Side-chain swaps in a nanobody against an archaeal HxlR-type protein

The target is an HxlR-type helix-turn-helix domain protein from a Thermoplasmata archaeon, and the starting design is a nanobody (VHH) of 113 residues. Every structure here is a model, and every gain, loss or preservation of binding is computed rather than measured.

Target sequence: MKTARALPGSPPCDFEATFELLGQKHVLVILRALLEKSPRRFNELQESVSVNTATLSDRLKRLENLGIIQRRALAVAPRRIEYRLTPMGRDLLKIFRTMMEWRRKYSAGTASRERMSRTRARPSPG

Starting design: EVQLVESGGGVVQPGGSLRLSCVASRITVSETFMAWYRQTPGNQRDWLATISLGGGTTYADSVKGRFTVSRDNAKNTVYLQMNSLRPEDTALYYCRDNVDDYWGQGTLVTVSS

The two are predicted to dock like this:
Amino acid sequence: MKTARALPGSPPCDFEATFELLGQKHVLVILRALLEKSPRRFNELQESVSVNTATLSDRLKRLENLGIIQRRALAVAPRRIEYRLTPMGRDLLKIFRTMMEWRRKYSAGTASRERMSRTRARPSPG
Amino acid sequence: EVQLVESGGGVVQPGGSLRLSCVASRITVSETFMAWYRQTPGNQRDWLATISLGGGTTYADSVKGRFTVSRDNAKNTVYLQMNSLRPEDTALYYCRDNVDDYWGQGTLVTVSS
């Protein structure tokens, strides 16, 4: 038996729920938009991602439920709702470093010329 | 620890130009999203521009066409080239590592005749 039992406070034993969320259409692009500018209002995200209202609302709800983003209602008139990355969400998005290095290395038409010439990301302490 | 140090601020006349620099240590600027913000007294910091890991750039509407973000990976430095400056561009300018949530101390830009 090779299954390690999850401890309290640990992430799920498999990454399936995380993979399914990150694999949903527009999710990574929404998160990238929040890395580019945060906080953002709903309409700013909609314009940046070019996504219909129902889909964006669903994706934001799912991201909020997992603690990746935070929805904040500002006490102003008229009421204003903003979305931002949480510290947990910013930690998750450090995977973008690996994704972009992979893309740079393999997906460009000059991949053979650039292969292995890129500096690898430094390991993070802690 | 991560340090971001802005420089290049100063006093300039309307229509003038300045180039701000942000030198990073303990992070690599090409491995994160680096951004510029500015702040006037009594207000929240306003986003201006971001340069992504892949080198793509995005700009706030208020500065598009006048400001250009770029970076020099060998110097681990991000720049903000500011042209056609206006009095309303007067602010304290910050660079930020948006992924790791680090901010610099800021450099003051004053546009006045």
């Amino acid at each position: 038996m090779k299954t390690a039992r999850a401890l309290p406070g640990s992430p799920p034993c498999d990454f399936e729920a995380t993979f399914e969320l990150l694999g949903q259409k527009h999710v990574l692009v929404i998160l990238r938009a929040l890395l580019e500018k945060s906080p953002r209002r709903f309409n700013e995200l909609q314009e940046s991602v070019s996504v219909n209202t129902a889909t964006l609302s669903d994706r934001l709800k799912r991201l909020e439920n997992l603690g990746i983003i935070q929805r904040r209602a500002l006490a102003v008139a008229p009421r204003r709702i903003e979305y931002r990355l949480t510290p947990m969400g910013r930690d998750l998005l450090k995977i973008f470093r690996t994704m972009m290095e992979w893309r740079r290395k393999y997906s460009a038409g000059t991949a053979s010329r650039e292969r292995m010439s890129r500096t690898r990301a430094r390991p993070s302490p802690g | 620890e991560v340090q971001l140090v802005e420089s290049g601020g100063g006093v300039v006349q309307p229509g003038g130009s300045l180039r701000l620099s942000c030198v990073a240590s303990r992070i690599t600027v090409s491995e994160t999203f680096m951004a510029w913000y500015r702040q006037t007294p009594g207000n929240q910091r306003d986003w201006l521009a971001t340069i992504s890991l892949g080198g793509g750039t995005t700009y706030a509407d208020s500065v598009k066409g006048r400001f250009t973000v770029s970076r020099d990976n060998a110097k681990n430095t991000v720049y903000l080239q500011m042209n056609s400056l206006r009095p309303e561009d007067t602010a304290l300018y910050y660079c930020r590592d948006n992924v790791d949530d680090y901010w610099g101390q800021g450099t003051l830009v004053t546009v006045s005749s």

Residues are numbered sequentially along each chain, without an antibody numbering scheme. The nanobody sits against a mostly helical surface. Its Phe33, in CDR1, rests on the target's Arg32, Leu35 and Glu36. Framework Trp47 and CDR2 Thr50 hydrogen-bond to the backbone of target Glu36, while Trp47 also lies against target Lys37 and CDR2 Leu53 meets target Met100.

In CDR3, Asn98 hydrogen-bonds to the backbone of target Leu35, Val99 touches target Leu35 and Lys94, and Asp100 forms a salt bridge with target Arg97. The binder's Asp101 and Arg96 both lie near target Arg90, the latter bringing like charges together.

Swaps are always in the nanobody. Each design is compared with the parent sequence, meaning the best design up to that point.

Problem. Leu53 in CDR2 lies against target Met100. What does p.Leu53Met do?

Solution. The design ranks far better and becomes the parent sequence. Met53 keeps the contact with Met100 and also reaches target Phe96 and Arg97, while binder Val99 gains a contact with Arg97. The longer, unbranched side chain probably settles more fully into this largely nonpolar patch.

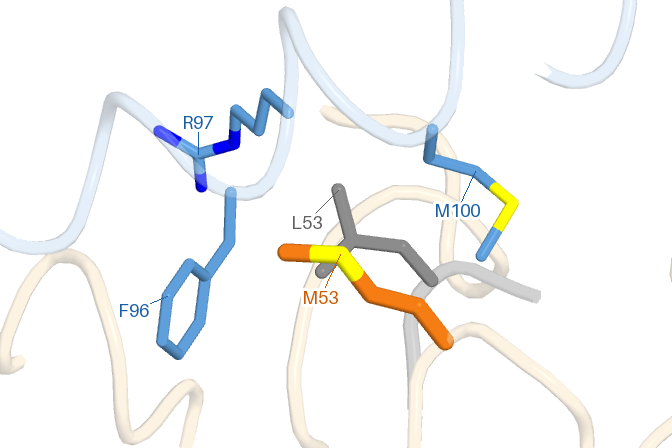
The swap p.Leu53Met beside target Phe96, Arg97 and Met100, with the old side chain in gray, the new one in orange and target residues in blue. Here and below, any dashes link polar atoms that lie close in one sampled model; only those that persist from model to model count as bonds in the text.

Problem. Val99 in CDR3 now touches target Leu35, Lys94 and Arg97. How does p.Val99Ile fare?

Solution. It is predicted to be helpful and is carried forward. Ile99 has the same partners as valine. Its extra carbon may fill more of the space between Leu35 and the hydrocarbon stems of the two basic residues.

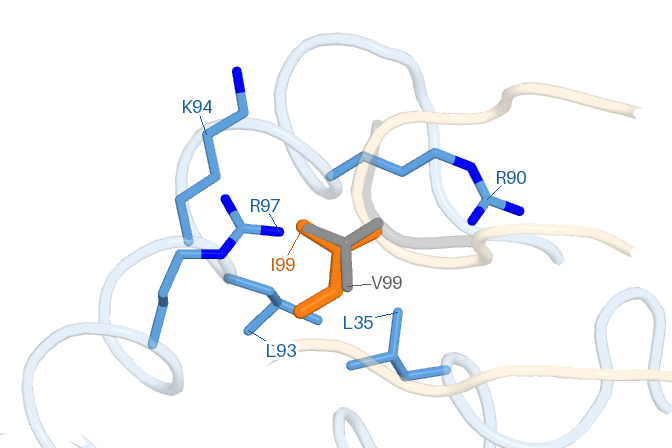
The swap p.Val99Ile among target Leu35, Arg90, Leu93, Lys94 and Arg97.

Problem. Asp100 in CDR3 makes a salt bridge with target Arg97. What follows from p.Asp100Asn?

Solution. This design is expected to be a weaker binder, so the parent sequence stands. Asn100 only grazes target Lys94 and Arg97, and a hydrogen bond from the backbone of binder Glu31 to Arg97 also disappears. Because asparagine is about the size of aspartate, the missing negative charge is the likely cause.

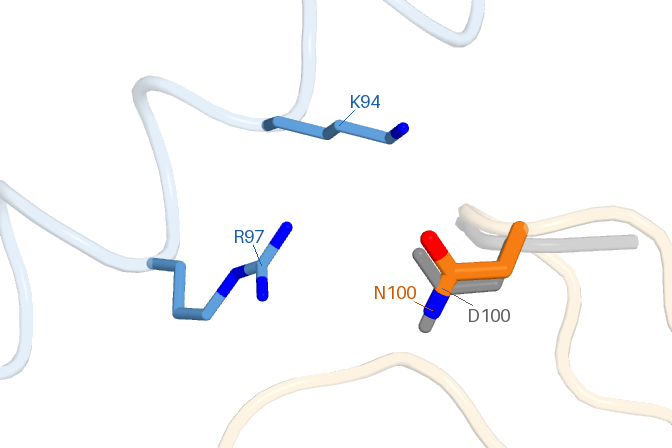
The swap p.Asp100Asn near target Lys94 and Arg97.

Problem. Ile99 nestles against target Leu35, Lys94 and Arg97. Where does p.Ile99Phe rank?

Solution. It ranks worse, and isoleucine stays. Phe99 retains Leu35 and Arg97 and reaches target Leu93 and Phe96, but leaves Lys94. New nonpolar neighbors do not guarantee a gain: a rigid, flat ring may fit this space less comfortably than an aliphatic chain.

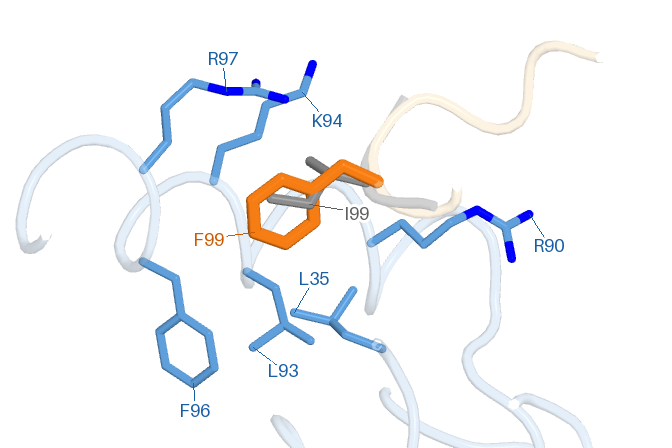
The swap p.Ile99Phe among target Leu35, Leu93, Lys94, Phe96 and Arg97.

Problem. Thr28 in CDR1 has no lasting contact with the target. What is the effect of p.Thr28Asp?

Solution. The swap is predicted to be harmless, ranking about level with the parent sequence, which is kept. Asp28 finds no steady partner either. Although the site is rich in basic residues, an acid placed this far away appears to add nothing.

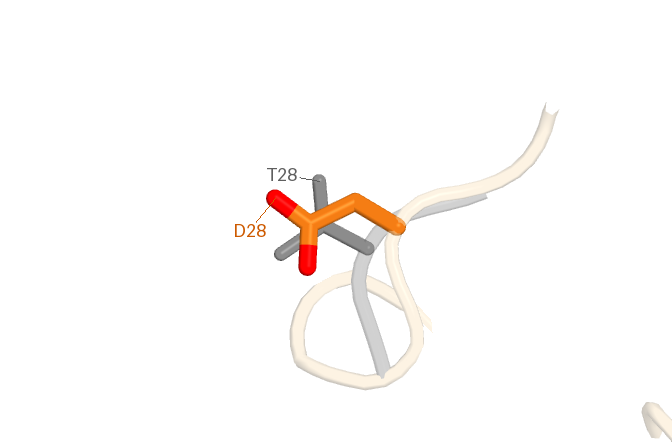
The swap p.Thr28Asp, with no target residue close enough to be drawn.

Problem. In CDR2, Ser52 hydrogen-bonds to target Arg32 and Gly54 brushes target Met100; in CDR3, Asp97 brushes target Arg97. What happens with p.Ser52Asn + p.Gly54Leu + p.Asp97Gln?

Solution. The design ranks far worse and is set aside. Asn52 loses the Arg32 bond and only skims target Glu36, while Gln97 remains marginal. Leu54 does settle against Met100, and binder Asp100 gains a salt bridge to target Lys94. These contacts hardly explain so large a drop. Replacing a loop glycine or removing an acid could be costly, but no single swap can be blamed.

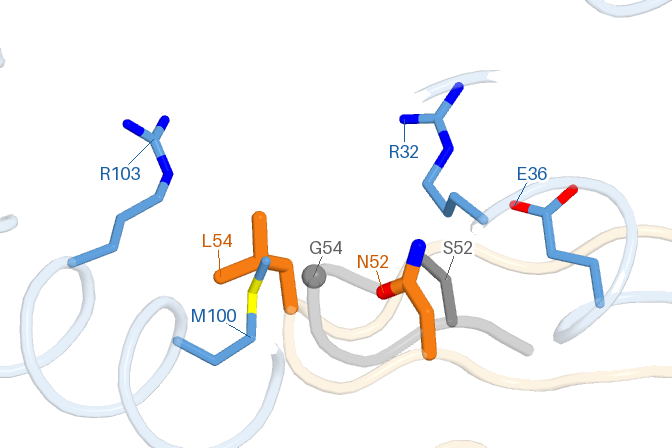
The swaps p.Ser52Asn + p.Gly54Leu near target Arg32, Glu36, Met100 and Arg103.

Problem. Ser52 in CDR2 offers its hydroxyl to target Arg32. How does p.Ser52Ala compare?

Solution. Predicted binding is about the same, and the parent sequence is unchanged. Ala52 cannot make the side-chain hydrogen bond and has only slight contact with Arg32. The serine's bond therefore seems to be worth little, perhaps because water serves the arginine about as well.

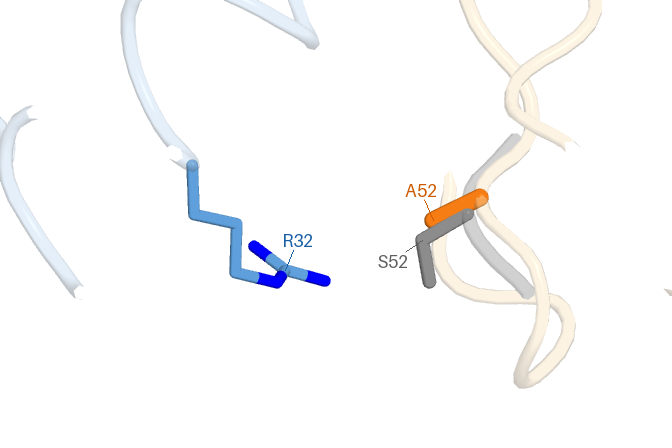
The swap p.Ser52Ala next to target Arg32.

Problem. Thr32 in CDR1 lies just within reach of target Arg97. What comes of p.Thr32Leu?

Solution. A far weaker binder is expected, and the swap is dropped. Leu32 presses against Arg97, but binder Met53 loses its contact with that residue, as does the backbone of binder Glu31. Even the hydrogen bond from binder Trp47 to the target Glu36 backbone goes. The larger side chain probably crowds Arg97 and shifts the surrounding interface.

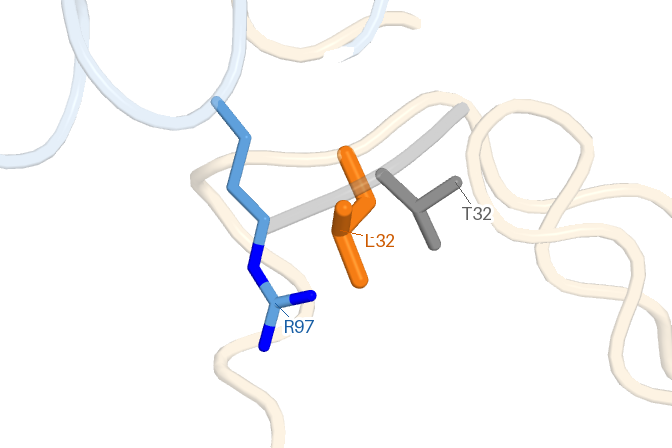
The swap p.Thr32Leu next to target Arg97.

Problem. Asp100 in CDR3 pairs with target Arg97. What does p.Asp100Arg do to the design?

Solution. It is predicted to be very harmful, so aspartate remains. The complex no longer has a reliable modelled arrangement from which to read contacts. A long, positive side chain beside target Arg90, Lys94 and Arg97 would plausibly be repelled. This fits the milder loss seen when the position is merely made neutral.

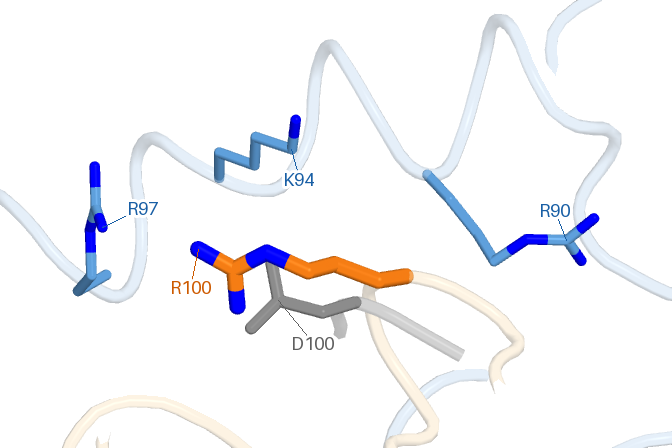
The swap p.Asp100Arg near target Arg90, Lys94 and Arg97.

Problem. Ser30 in CDR1 grazes target Arg104. Thr50 in CDR2 rests on target Glu36 and bonds to its backbone, and Asn98 in CDR3 bonds to the backbone of target Leu35 and Glu36. How does p.Ser30Gly + p.Thr50Asn + p.Asn98Asp fare?

Solution. It ranks far below the parent sequence and is not kept. The nanobody cannot be placed with confidence. One possibility is that aspartate, lacking the amide hydrogens of Asn98, cannot bond to backbone carbonyls, though the other swaps may share the responsibility.

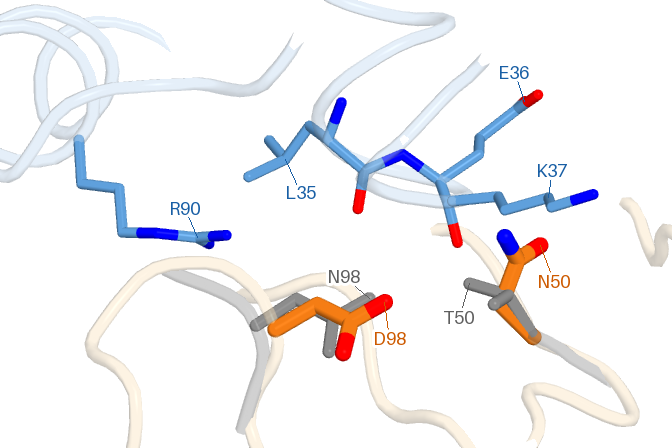
The swaps p.Thr50Asn + p.Asn98Asp, with the variant laid onto the earlier design's pose, near target Leu35, Glu36, Lys37 and Arg90.

Problem. With Ser52 hydrogen-bonded to target Arg32, what is the result of p.Ser52His?

Solution. The ranking scarcely moves, and serine is retained. His52 lies against target Glu36 and hydrogen-bonds to it instead. Trading one polar partner for another seems to be an even exchange, in keeping with the tolerance for alanine here.

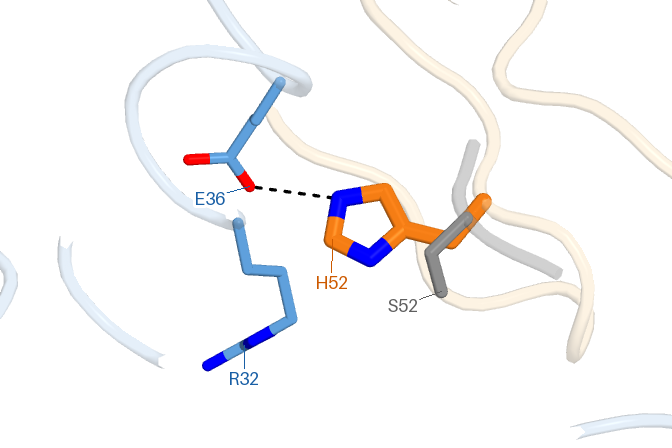
The swap p.Ser52His near target Arg32 and Glu36.

Problem. Ser52 bonds to target Arg32, Gly54 skims target Met100, and Asn98 bonds to the backbone of target Leu35 and Glu36. Where does p.Ser52Val + p.Gly54Ser + p.Asn98Leu rank?

Solution. Much weaker binding is predicted, and the parent sequence stays. No dependable pose emerges. Leucine cannot reproduce the side-chain hydrogen bonds of Asn98, making that swap a reasonable suspect, but its effect cannot be separated from the CDR2 changes.

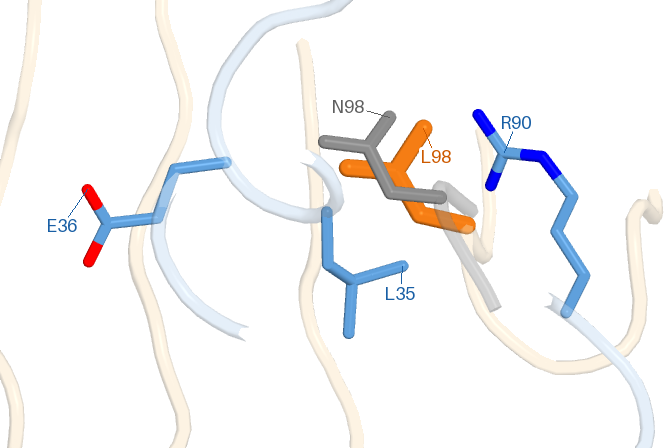
The swap p.Asn98Leu near target Leu35, Glu36 and Arg90.

Problem. Thr50 in CDR2 both touches target Glu36 and hydrogen-bonds to its backbone. What follows from p.Thr50Gly?

Solution. The design ranks worse, so threonine is kept. Gly50 has no persistent contact with the target. Removing the side chain takes away the hydroxyl and the packing surface together, and either loss could account for the result.

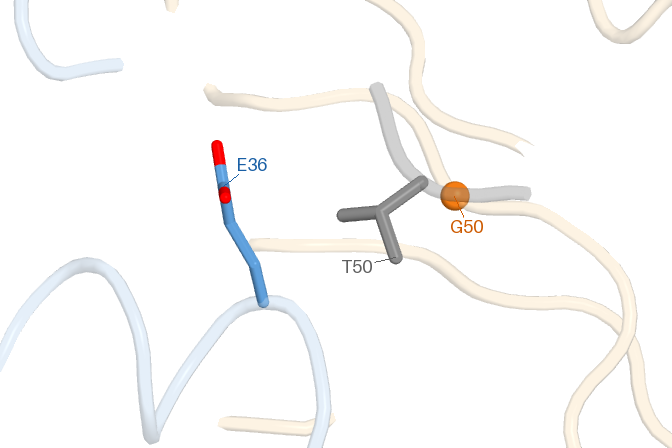
The swap p.Thr50Gly next to target Glu36.

Problem. In CDR2, Ser52 bonds to target Arg32 and Thr58 grazes target Glu36; in CDR3, Ile99 lies against target Leu35, Lys94 and Arg97. What happens with p.Ser52Asp + p.Thr58Asn + p.Ile99Leu?

Solution. This design is expected to be a stronger binder and becomes the parent sequence, with all three swaps carried forward. Asp52 forms a salt bridge with Arg32, and Asn58 rests against Glu36 and hydrogen-bonds to it. Leu99 keeps the partners of isoleucine and adds target Leu93. Each change suits its surroundings chemically, but the gain can only be credited to the set.

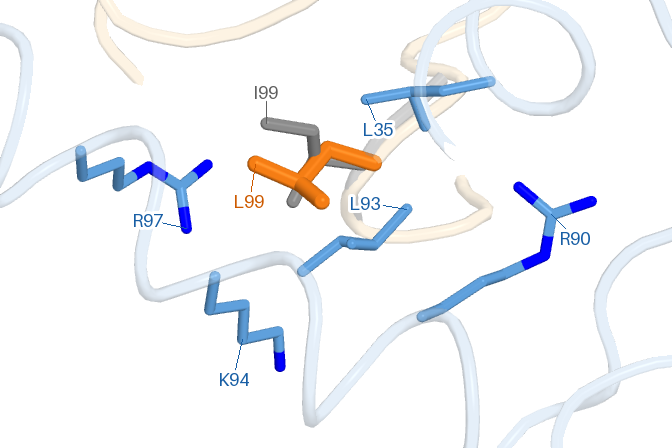
The swap p.Ile99Leu among target Leu35, Arg90, Leu93, Lys94 and Arg97.

Problem. Phe33 in CDR1 spans target Arg32, Leu35 and Glu36. What is the effect of p.Phe33Asp?

Solution. The swap is predicted to be severely harmful and is discarded. Asp33 keeps only the Leu35 contact and makes no salt bridge with Arg32. The ring probably supplies broad nonpolar cover that a short acid cannot, and a negative charge near Leu35 and Glu36 may add to the cost.

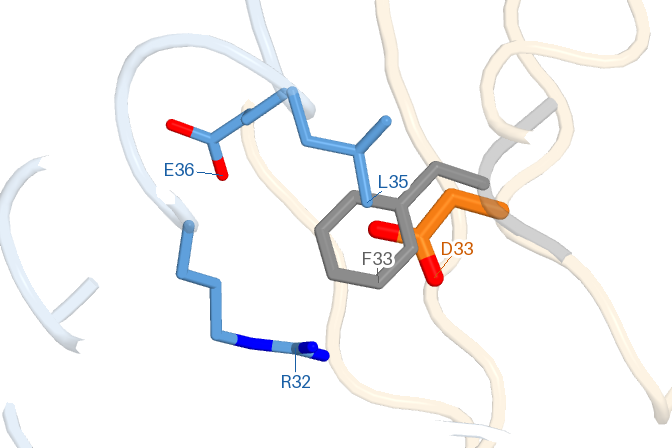
The swap p.Phe33Asp near target Arg32, Leu35 and Glu36.

Problem. Asn98 in CDR3 bonds to the backbone of target Leu35 and Glu36, and its own backbone bonds to target Arg90. How does p.Asn98Tyr compare?

Solution. It ranks far worse, leaving asparagine in place, and the model gives no trustworthy placement. Tyrosine is probably too bulky and cannot mimic the amide's bonding. This isolated swap supports the suspicion that losing Asn98 contributes to the poor results of the combinations with aspartate or leucine here.

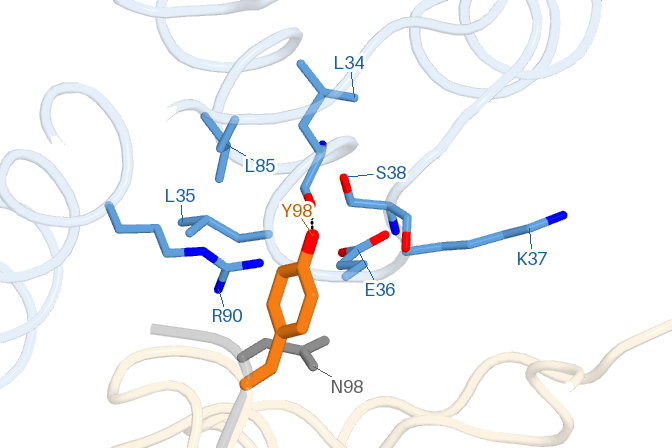
The swap p.Asn98Tyr near target Leu35, Glu36, Lys37, Ser38 and Arg90.

Problem. Asp52 in CDR2 forms a salt bridge with target Arg32. What comes of p.Asp52Tyr?

Solution. Weaker binding is predicted, and aspartate stays. Tyr52 lies against Arg32 and target Glu36 and hydrogen-bonds to the latter, but the salt bridge is gone and binder Phe33 loses its contact with Glu36. Since neutral serine, alanine and histidine rank alike in an earlier parent sequence, the charge may be what distinguishes aspartate, although crowding by the ring could also matter.

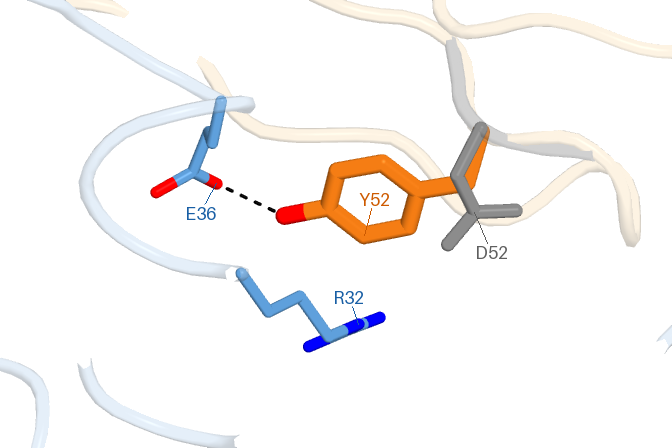
The swap p.Asp52Tyr near target Arg32 and Glu36, with the old binder laid onto the new pose.

The best design overall carries p.Ser52Asp + p.Leu53Met + p.Thr58Asn + p.Val99Leu relative to the start. It ranks far better than the starting design, and its interface is predicted with confidence.

Final design: EVQLVESGGGVVQPGGSLRLSCVASRITVSETFMAWYRQTPGNQRDWLATIDMGGGTNYADSVKGRFTVSRDNAKNTVYLQMNSLRPEDTALYYCRDNLDDYWGQGTLVTVSS

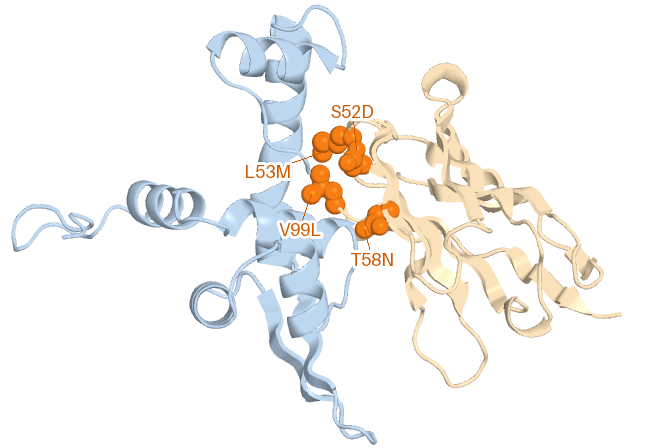
The whole final complex, with the target in pale blue, the binder in pale orange and the side chains that differ from the start as orange spheres.

On this target, the predictions favor nonpolar contacts supported by well-placed polar groups. The binder does best with a flexible methionine at position 53 against target Phe96, Arg97 and Met100, and with Phe33 covering target Arg32, Leu35 and Glu36. Position 99 suits an aliphatic residue beside target Leu35, Lys94 and Arg97: isoleucine helps on its own, and leucine is part of the best combination.

The predictions also favor keeping binder Thr50 and Asn98, compact polar residues that bond to the target backbone around Leu35 and Glu36. Acids are preferred where they meet an arginine directly, most clearly binder Asp100 with target Arg97, and probably binder Asp52 with target Arg32. Binder Asn58 adds a bond to target Glu36, though its separate value is untested.

In the binder, the changes predicted to be worth avoiding are a neutral or positive residue at 100, an aromatic ring at 98 or 99, tyrosine in place of Asp52, leucine at 32, an acid at 33 and glycine at 50. Both designs that replace Gly54 also fare poorly, but only alongside other swaps, so the case for keeping that glycine is less certain.